Residue replacements in a nanobody against a FadR family regulator

The target is a FadR family transcriptional regulator from Alphaproteobacteria.

Target sequence: MIPDQQDELLKTRTPLETEGEDPQLVATRGANSITSRLKRAIESGVYSDGDQLPPERQLAVAFGTARSTIRKALDQLELKGLVVRRVGSGTFVSYQGPVQDTMSDVTDLISPLQLIEARIAIEPSMARLAALHASARDLDAIESILLRIEATNGDQDLFTKLDSELHLAIARCSRNPLLYRLYQHINTVRNHAQWEQMKQIILVKEKIDIYNQQHRAIFEALKMRDHATAADLIARHLETARQDLVGADSI

Starting nanobody, numbered sequentially along the chain: EVQLVESGGGLVQAGGFLRLSCELRGSIFSINNMAWFRQAPGKEREFVAGMDDETLYSEFVKGRFTISRDNAKSTVYLQMSSLKPEDTAIYFCARIRGNLILPLGEPYTYWGRGTQVTVSS

Modelled complex:
């Protein structure tokens, strides 16, 4: 390639700065297109709730556009409630999806045992998919939750809240928005009053320690991309929980 | 076990053409979300072309490269023409979850081993 053609390529690479169009109108059109593509990425689960988007400079290079255009696209996503901007920290996805509480009628009818049976049917497959599809950022997010749950120091309410977040994060790592949505409904049922009674009986310190050891083993299998082991370990974890429910109910 | 297998690389003179192929093995899903990236020695991996419901091309290859697919063979193609020495790189096939292509490598979860393309002057 001759130097003259490099100059032509450089001119072509920066047409936004030299075009005769209204710069503000062009930026708005470009920003709308980029907003639409990033919105689709968020809604389809390419970027999940809590994920950090790449920095503005990196997005500008990737999309072949000016930083100001990327900033406008991110502002549009923020106005739509799809991201939150944290000064100095970046842009984070905030998307739960259009969740209707269609499960509210069923919540009062489901026992803790029926809930764990549903989880046994679903979560091993979610763990398998999570091992196959999780990004490095996804694994960092799971580990962050895991460190917090391990630090609960016997607080049953905090453990329960963080446990539900951990399993939901695994479901999100399946990168299947339908499965993520289904698990959100499972979490709605988990917070029912019947569970509150049973957790006081089950979640003694020794049992919490066992669950945390199981959580760590599951995470290590996810990190190793060992999908068969991840599925097996989560099934065994849930079976431990099922046995504890049966034992507590008998007493 | 999902596997991406690239082929079709090689040595070609400037102005020439090559067709790269990437076969998706071990998946029962369609190939709706495949992309090509490339990495020259000492440089970062960069987006070349991708296909979902639409096609997306980097500005460096627009008009010279064409991405296509054969769903029956679970194969995505990159037809490369008007090749330049600057196109010399290892070309990687990549798959992203979802029905969407992004010109960023970070969201892609499956990568091939790559195929070398060398364009001599």

All structures and effects on binding here are computed, and none has been tested by experiment.

Candidate 1 takes the starting nanobody as its template and puts glutamate in place of Asn99, a CDR3 residue with a backbone hydrogen bond to target Arg40. The predicted interface is plausibly less stable. No reliable pose emerges, and a backbone contact does not explain why the side chain matters.

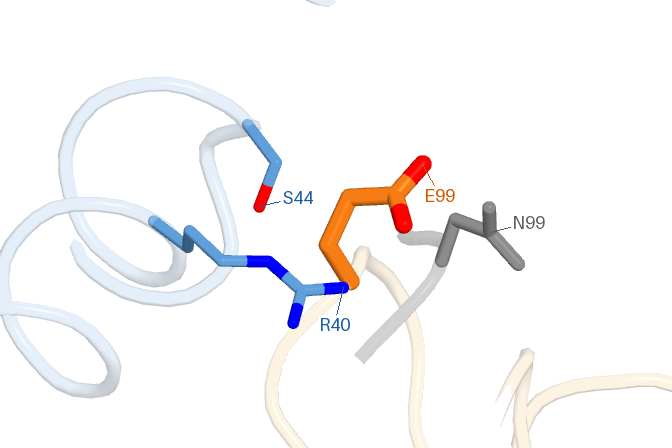
Glutamate (orange) in place of Asn99 (gray), with target Arg40 and Ser44 (blue). The close-ups each come from a single predicted structure, whose polar contacts are dashed; the discussion ignores those that don't recur across predictions.

Candidate 2 has tryptophan in place of Thr109 and serine in place of Tyr110, two CDR3 residues without lasting target contact. In the models, the pair appears to compromise binding. The nanobody's placement becomes uncertain, perhaps because these residues support the base of the loop.

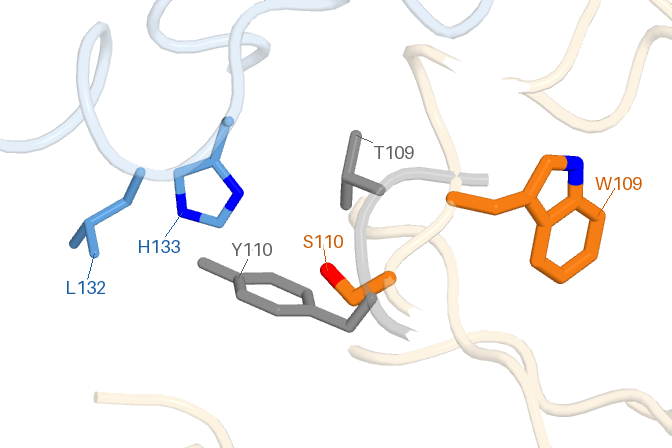
Tryptophan and serine in place of Thr109 and Tyr110, with target Leu132 and His133.

Candidate 3 has valine in place of Glu106, which grazes target Tyr47, and methionine in place of Tyr110, which has no regular partner. The likely effect of these CDR3 replacements is that predicted binding gets weaker. There is no dependable pose, and the sparse original contacts offer no explanation.

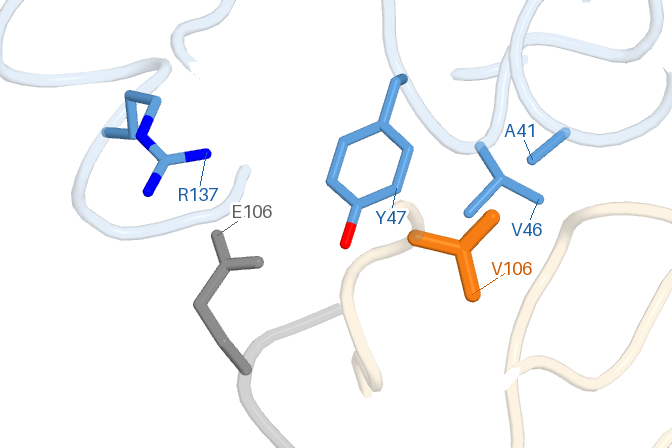
Valine in place of Glu106, with target Ala41, Val46, Tyr47 and Arg137.

Candidate 4 puts tyrosine in place of Glu54 in CDR2 and leucine in place of Arg97 in CDR3. The glutamate forms a salt bridge with target Arg37, and the arginine brushes target Val46. The modelled interface is plausibly less stable, and its geometry is unresolved. Tyrosine cannot keep the charge pairing, which may contribute, though either replacement could be responsible.

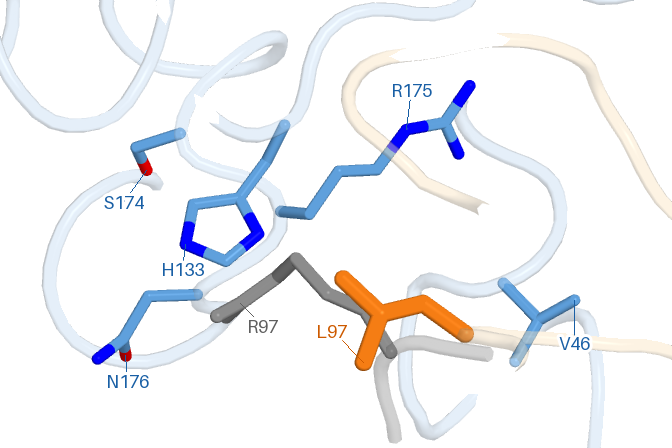
Leucine in place of Arg97, with target Val46, His133 and Arg175.

Candidate 5 has threonine in place of Asn99 and aspartate in place of Glu106. The old residues make, respectively, a backbone hydrogen bond to target Arg40 and faint contact with target Tyr47. By prediction, this appears to compromise binding. No clear pose results. Branching at 99 or a shorter acid at 106 might disturb CDR3.

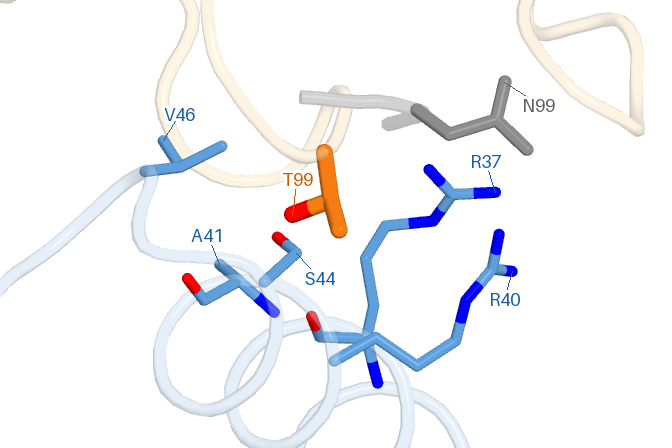
Threonine in place of Asn99, with target Arg37, Arg40 and Ser44.

Candidate 6 combines glutamate in place of Asn99 with valine in place of Leu100. Beside the asparagine's backbone bond to target Arg40, the leucine rests against target Arg37, Arg40 and Ala41. The expected effect is that binding gets stronger, and this becomes the template. Both positions keep their contacts, while the pose shifts and binder Asp52 gains a salt bridge to target Arg40. Since Glu99 alone is unfavorable, valine makes the difference, by itself or together with the glutamate. Its smaller side chain may let the nanobody settle differently against this target helix.

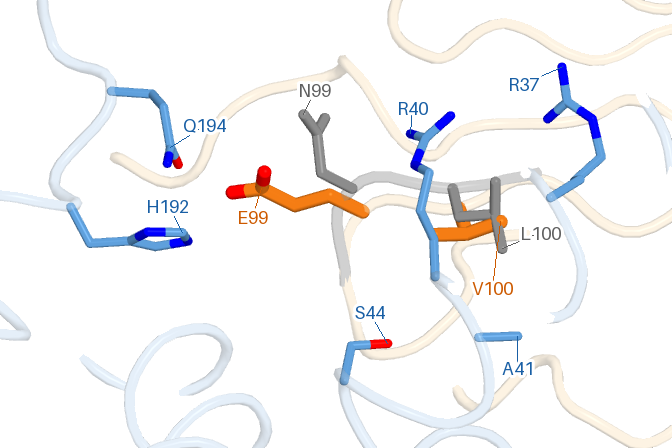
Glutamate and valine in place of Asn99 and Leu100, with target Arg37, Arg40, Ala41 and Ser44.

Candidate 7 puts leucine in place of Arg97, now hydrogen bonded to the backbone of target Val46, and tyrosine in place of Glu106, which skims target Tyr47 and Pro54. The computed interface is plausibly far less stable, with no trustworthy pose. Leucine's side chain cannot hydrogen bond and tyrosine adds bulk, but their effects cannot be separated.

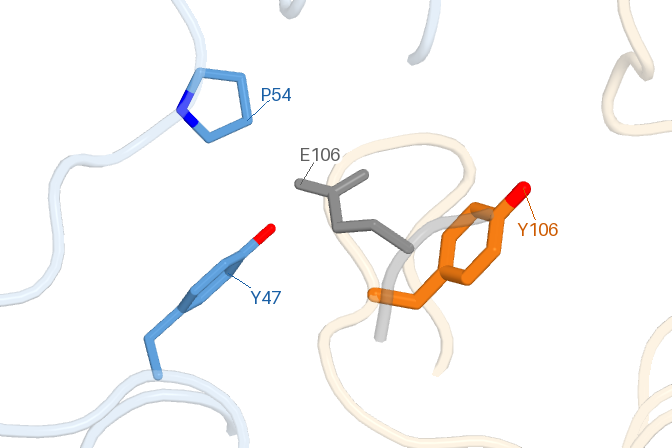
Tyrosine in place of Glu106, with target Tyr47 and Pro54.

Candidate 8 has threonine in place of Asp52, the CDR2 salt bridge partner of target Arg37 and Arg40, and proline in place of Val100, which lies against both arginines and target Ala41. In the models, this appears to compromise binding severely. The new contacts are uncertain. Losing the negative charge and constraining the CDR3 backbone are both reasonable causes.

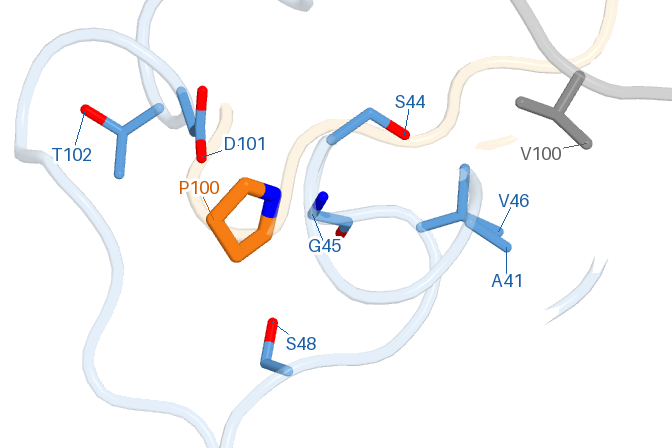
Proline in place of Val100, with target Ala41, Ser44 and Val46.

Candidate 9 has leucine in place of Ile96, lightly touching target Val46, and glycine in place of Pro103, seated on target Ala62 and Phe63. The likely effect is that predicted binding gets much weaker. No settled pose is found. Glycine probably removes nonpolar contact and loosens CDR3, although the leucine may share the blame.

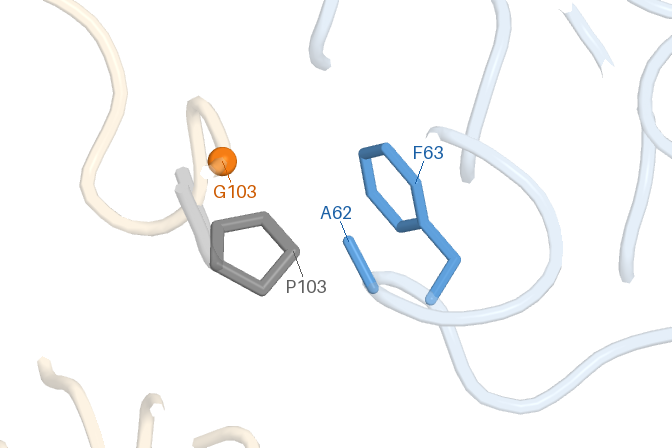
Glycine in place of Pro103, with target Ala62 and Phe63.

Candidate 10 puts methionine in place of Phe29, a CDR1 residue without persistent contact, and arginine in place of Pro103, which meets target Ala62 and Phe63. The predicted interface is plausibly much less stable, and the nanobody cannot be placed reliably. A long, charged side chain seems ill suited to that nonpolar patch, though the methionine's part is unknown.

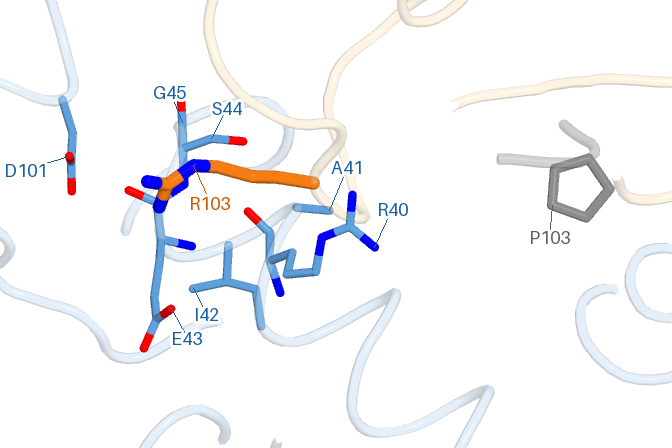
Arginine in place of Pro103, with target Arg40, Glu43 and Ser44.

Candidate 11 has glutamine in place of Ser27, which has no regular target partner in CDR1, and tyrosine in place of Arg97, which bonds to the backbone of target Val46. The pair appears neutral for computed binding, so the template stays. Gln27 also finds no partner, while Tyr97 lies against target His133 and Arg175 in a shifted pose. Binder Phe29 now meets target Leu132, and binder Asp53 forms a salt bridge with target Arg40. These gains may offset the lost hydrogen bond.

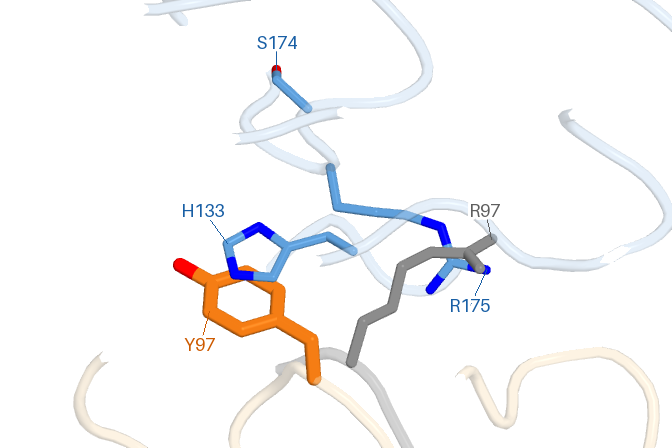
Tyrosine in place of Arg97, with target His133, Ser174 and Arg175.

Candidate 12 puts arginine in place of both Ile96, which grazes target Val46, and Leu104, which rests on target Pro54, Gln58 and Ala62. The expected effect is that binding gets much weaker. No credible pose remains. Added positive charge may be unwelcome near the target's arginines, and the leucine's close fit is probably lost.

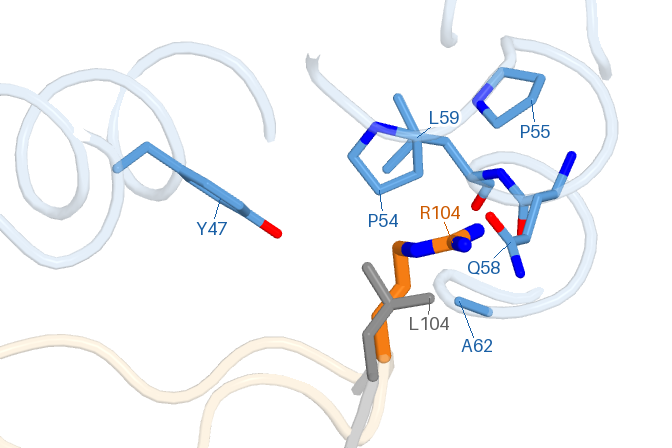
Arginine in place of Leu104, with target Pro54, Gln58, Leu59 and Ala62.

Candidate 13 has tryptophan in place of Ile28 and leucine in place of Ile31, both in CDR1 and without sustained target contact. The modelled interface is plausibly more stable, and both replacements join the template. Neither new residue engages the target consistently, but the pose moves and binder Asp53 gains a salt bridge to target Arg40. The benefit seems indirect, and that bridge may not be the whole reason, since it also forms in the neutral candidate 11.

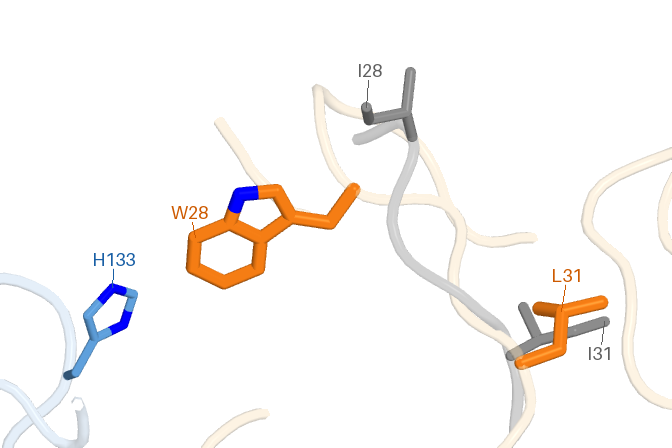
Tryptophan and leucine in place of Ile28 and Ile31, with target His133.

Candidate 14 puts isoleucine in place of Val100, which contacts target Arg37, Arg40 and Ala41, and proline in place of Ile101, which makes a backbone hydrogen bond to target Arg37. By prediction, this appears to compromise binding greatly. The pose is unresolved. Proline lacks an amide hydrogen and could break that bond, while extra bulk at 100 could undo the valine's fit.

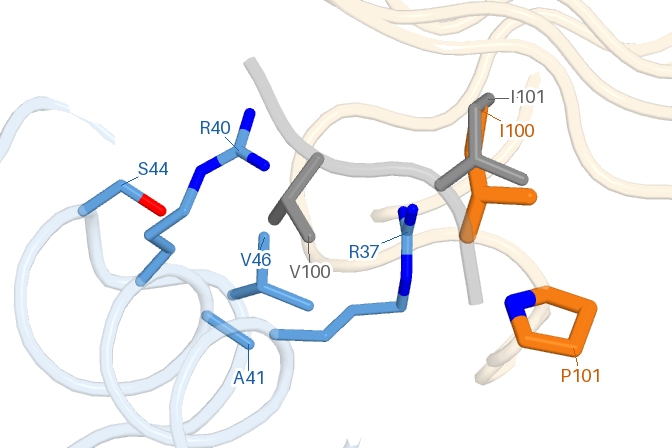
Isoleucine and proline in place of Val100 and Ile101, with target Arg37, Arg40 and Ala41.

Candidate 15 has alanine in place of Leu102, the CDR3 residue lying against target Tyr47. The likely effect is that predicted binding gets much weaker. No convincing pose forms. This single replacement suggests that a methyl group is too short to cover the aromatic ring as leucine does.

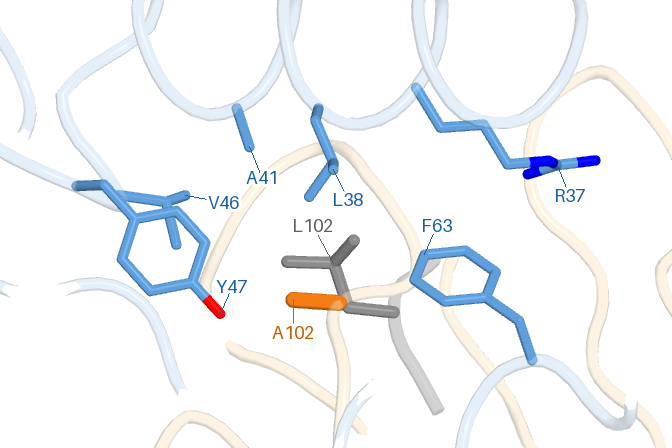
Alanine in place of Leu102, with target Arg37, Leu38, Tyr47 and Phe63.

Candidate 16 has lysine in place of Pro103, which sits against target Ala62 and Phe63. The computed interface is plausibly far less stable, with no dependable placement. Here the loss belongs to position 103 alone. Together with the glycine and arginine candidates, it suggests a need for proline's compact nonpolar ring, its rigidity, or both.

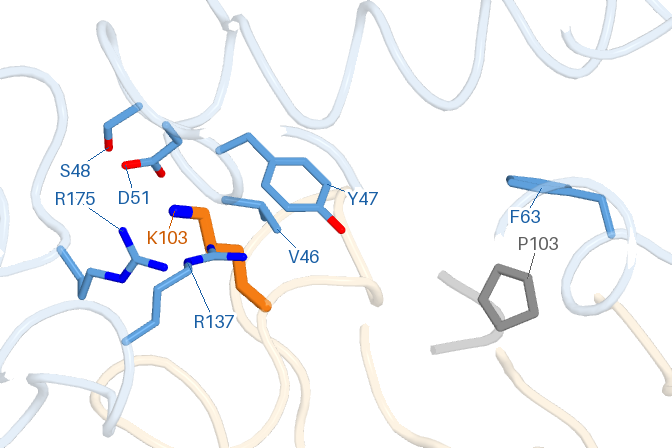
Lysine in place of Pro103, with target Val46, Tyr47, Asp51 and Phe63.

Candidate 17 puts alanine in place of Gly105, a CDR3 residue with no lasting target contact. In the models, this appears to boost binding, and it enters the template. Alanine makes no regular contact either. The pose shifts, and binder Pro107 loses its contact with target Val46. The contacts do not explain the gain, though alanine may steady the loop by limiting backbone freedom.

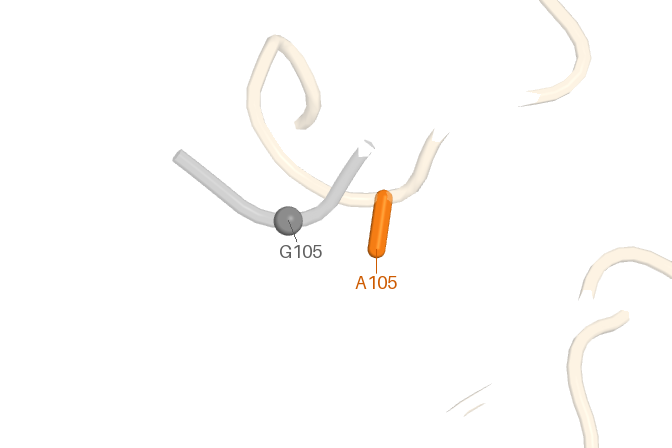
Alanine in place of Gly105, with no target residue near enough to show.

Candidate 17 is the best design overall, carrying Trp28, Leu31, Glu99, Val100 and Ala105. It is predicted to bind far better than the starting nanobody, with moderate confidence in the modelled interface.

Final sequence: EVQLVESGGGLVQAGGFLRLSCELRGSWFSLNNMAWFRQAPGKEREFVAGMDDETLYSEFVKGRFTISRDNAKSTVYLQMSSLKPEDTAIYFCARIRGEVILPLAEPYTYWGRGTQVTVSS

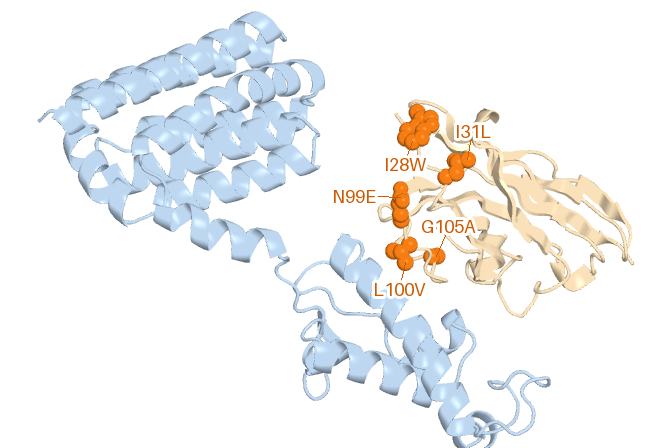
The final complex, with the target pale blue, the binder pale orange and side chains that differ from the start as orange spheres.

The predictions favor a binder that meets target Arg37 and Arg40 with an acidic CDR2. Binder Asp52 pairs with both, Asp53 with target Arg40 and Glu54 with target Arg37, against which binder Leu56 also rests. CDR3 adds backbone hydrogen bonds to the same arginines from positions 99 and 101. Between them a compact valine is favored, and glutamate at 99 fares well only in its company.

The rest of the favored interface is mostly nonpolar. Binder Ile96 covers target Val46, Leu102 covers target Tyr47, Pro103 covers target Ala62 and Phe63, and Leu104 covers target Gln58 and Ala62. Binder Glu106 adds a hydrogen bond to target Tyr47. Away from direct contact, the models prefer alanine at 105 and the CDR1 pair Trp28 and Leu31.

The clearest things to avoid in the binder are trimming Leu102 to alanine and putting lysine at 103. With less certainty, because the replacements come in pairs, the predictions also disfavor other departures from Pro103, removing CDR2 acids, proline at 100 or 101, arginine at 96 and 104, and replacing Glu106 or Tyr110.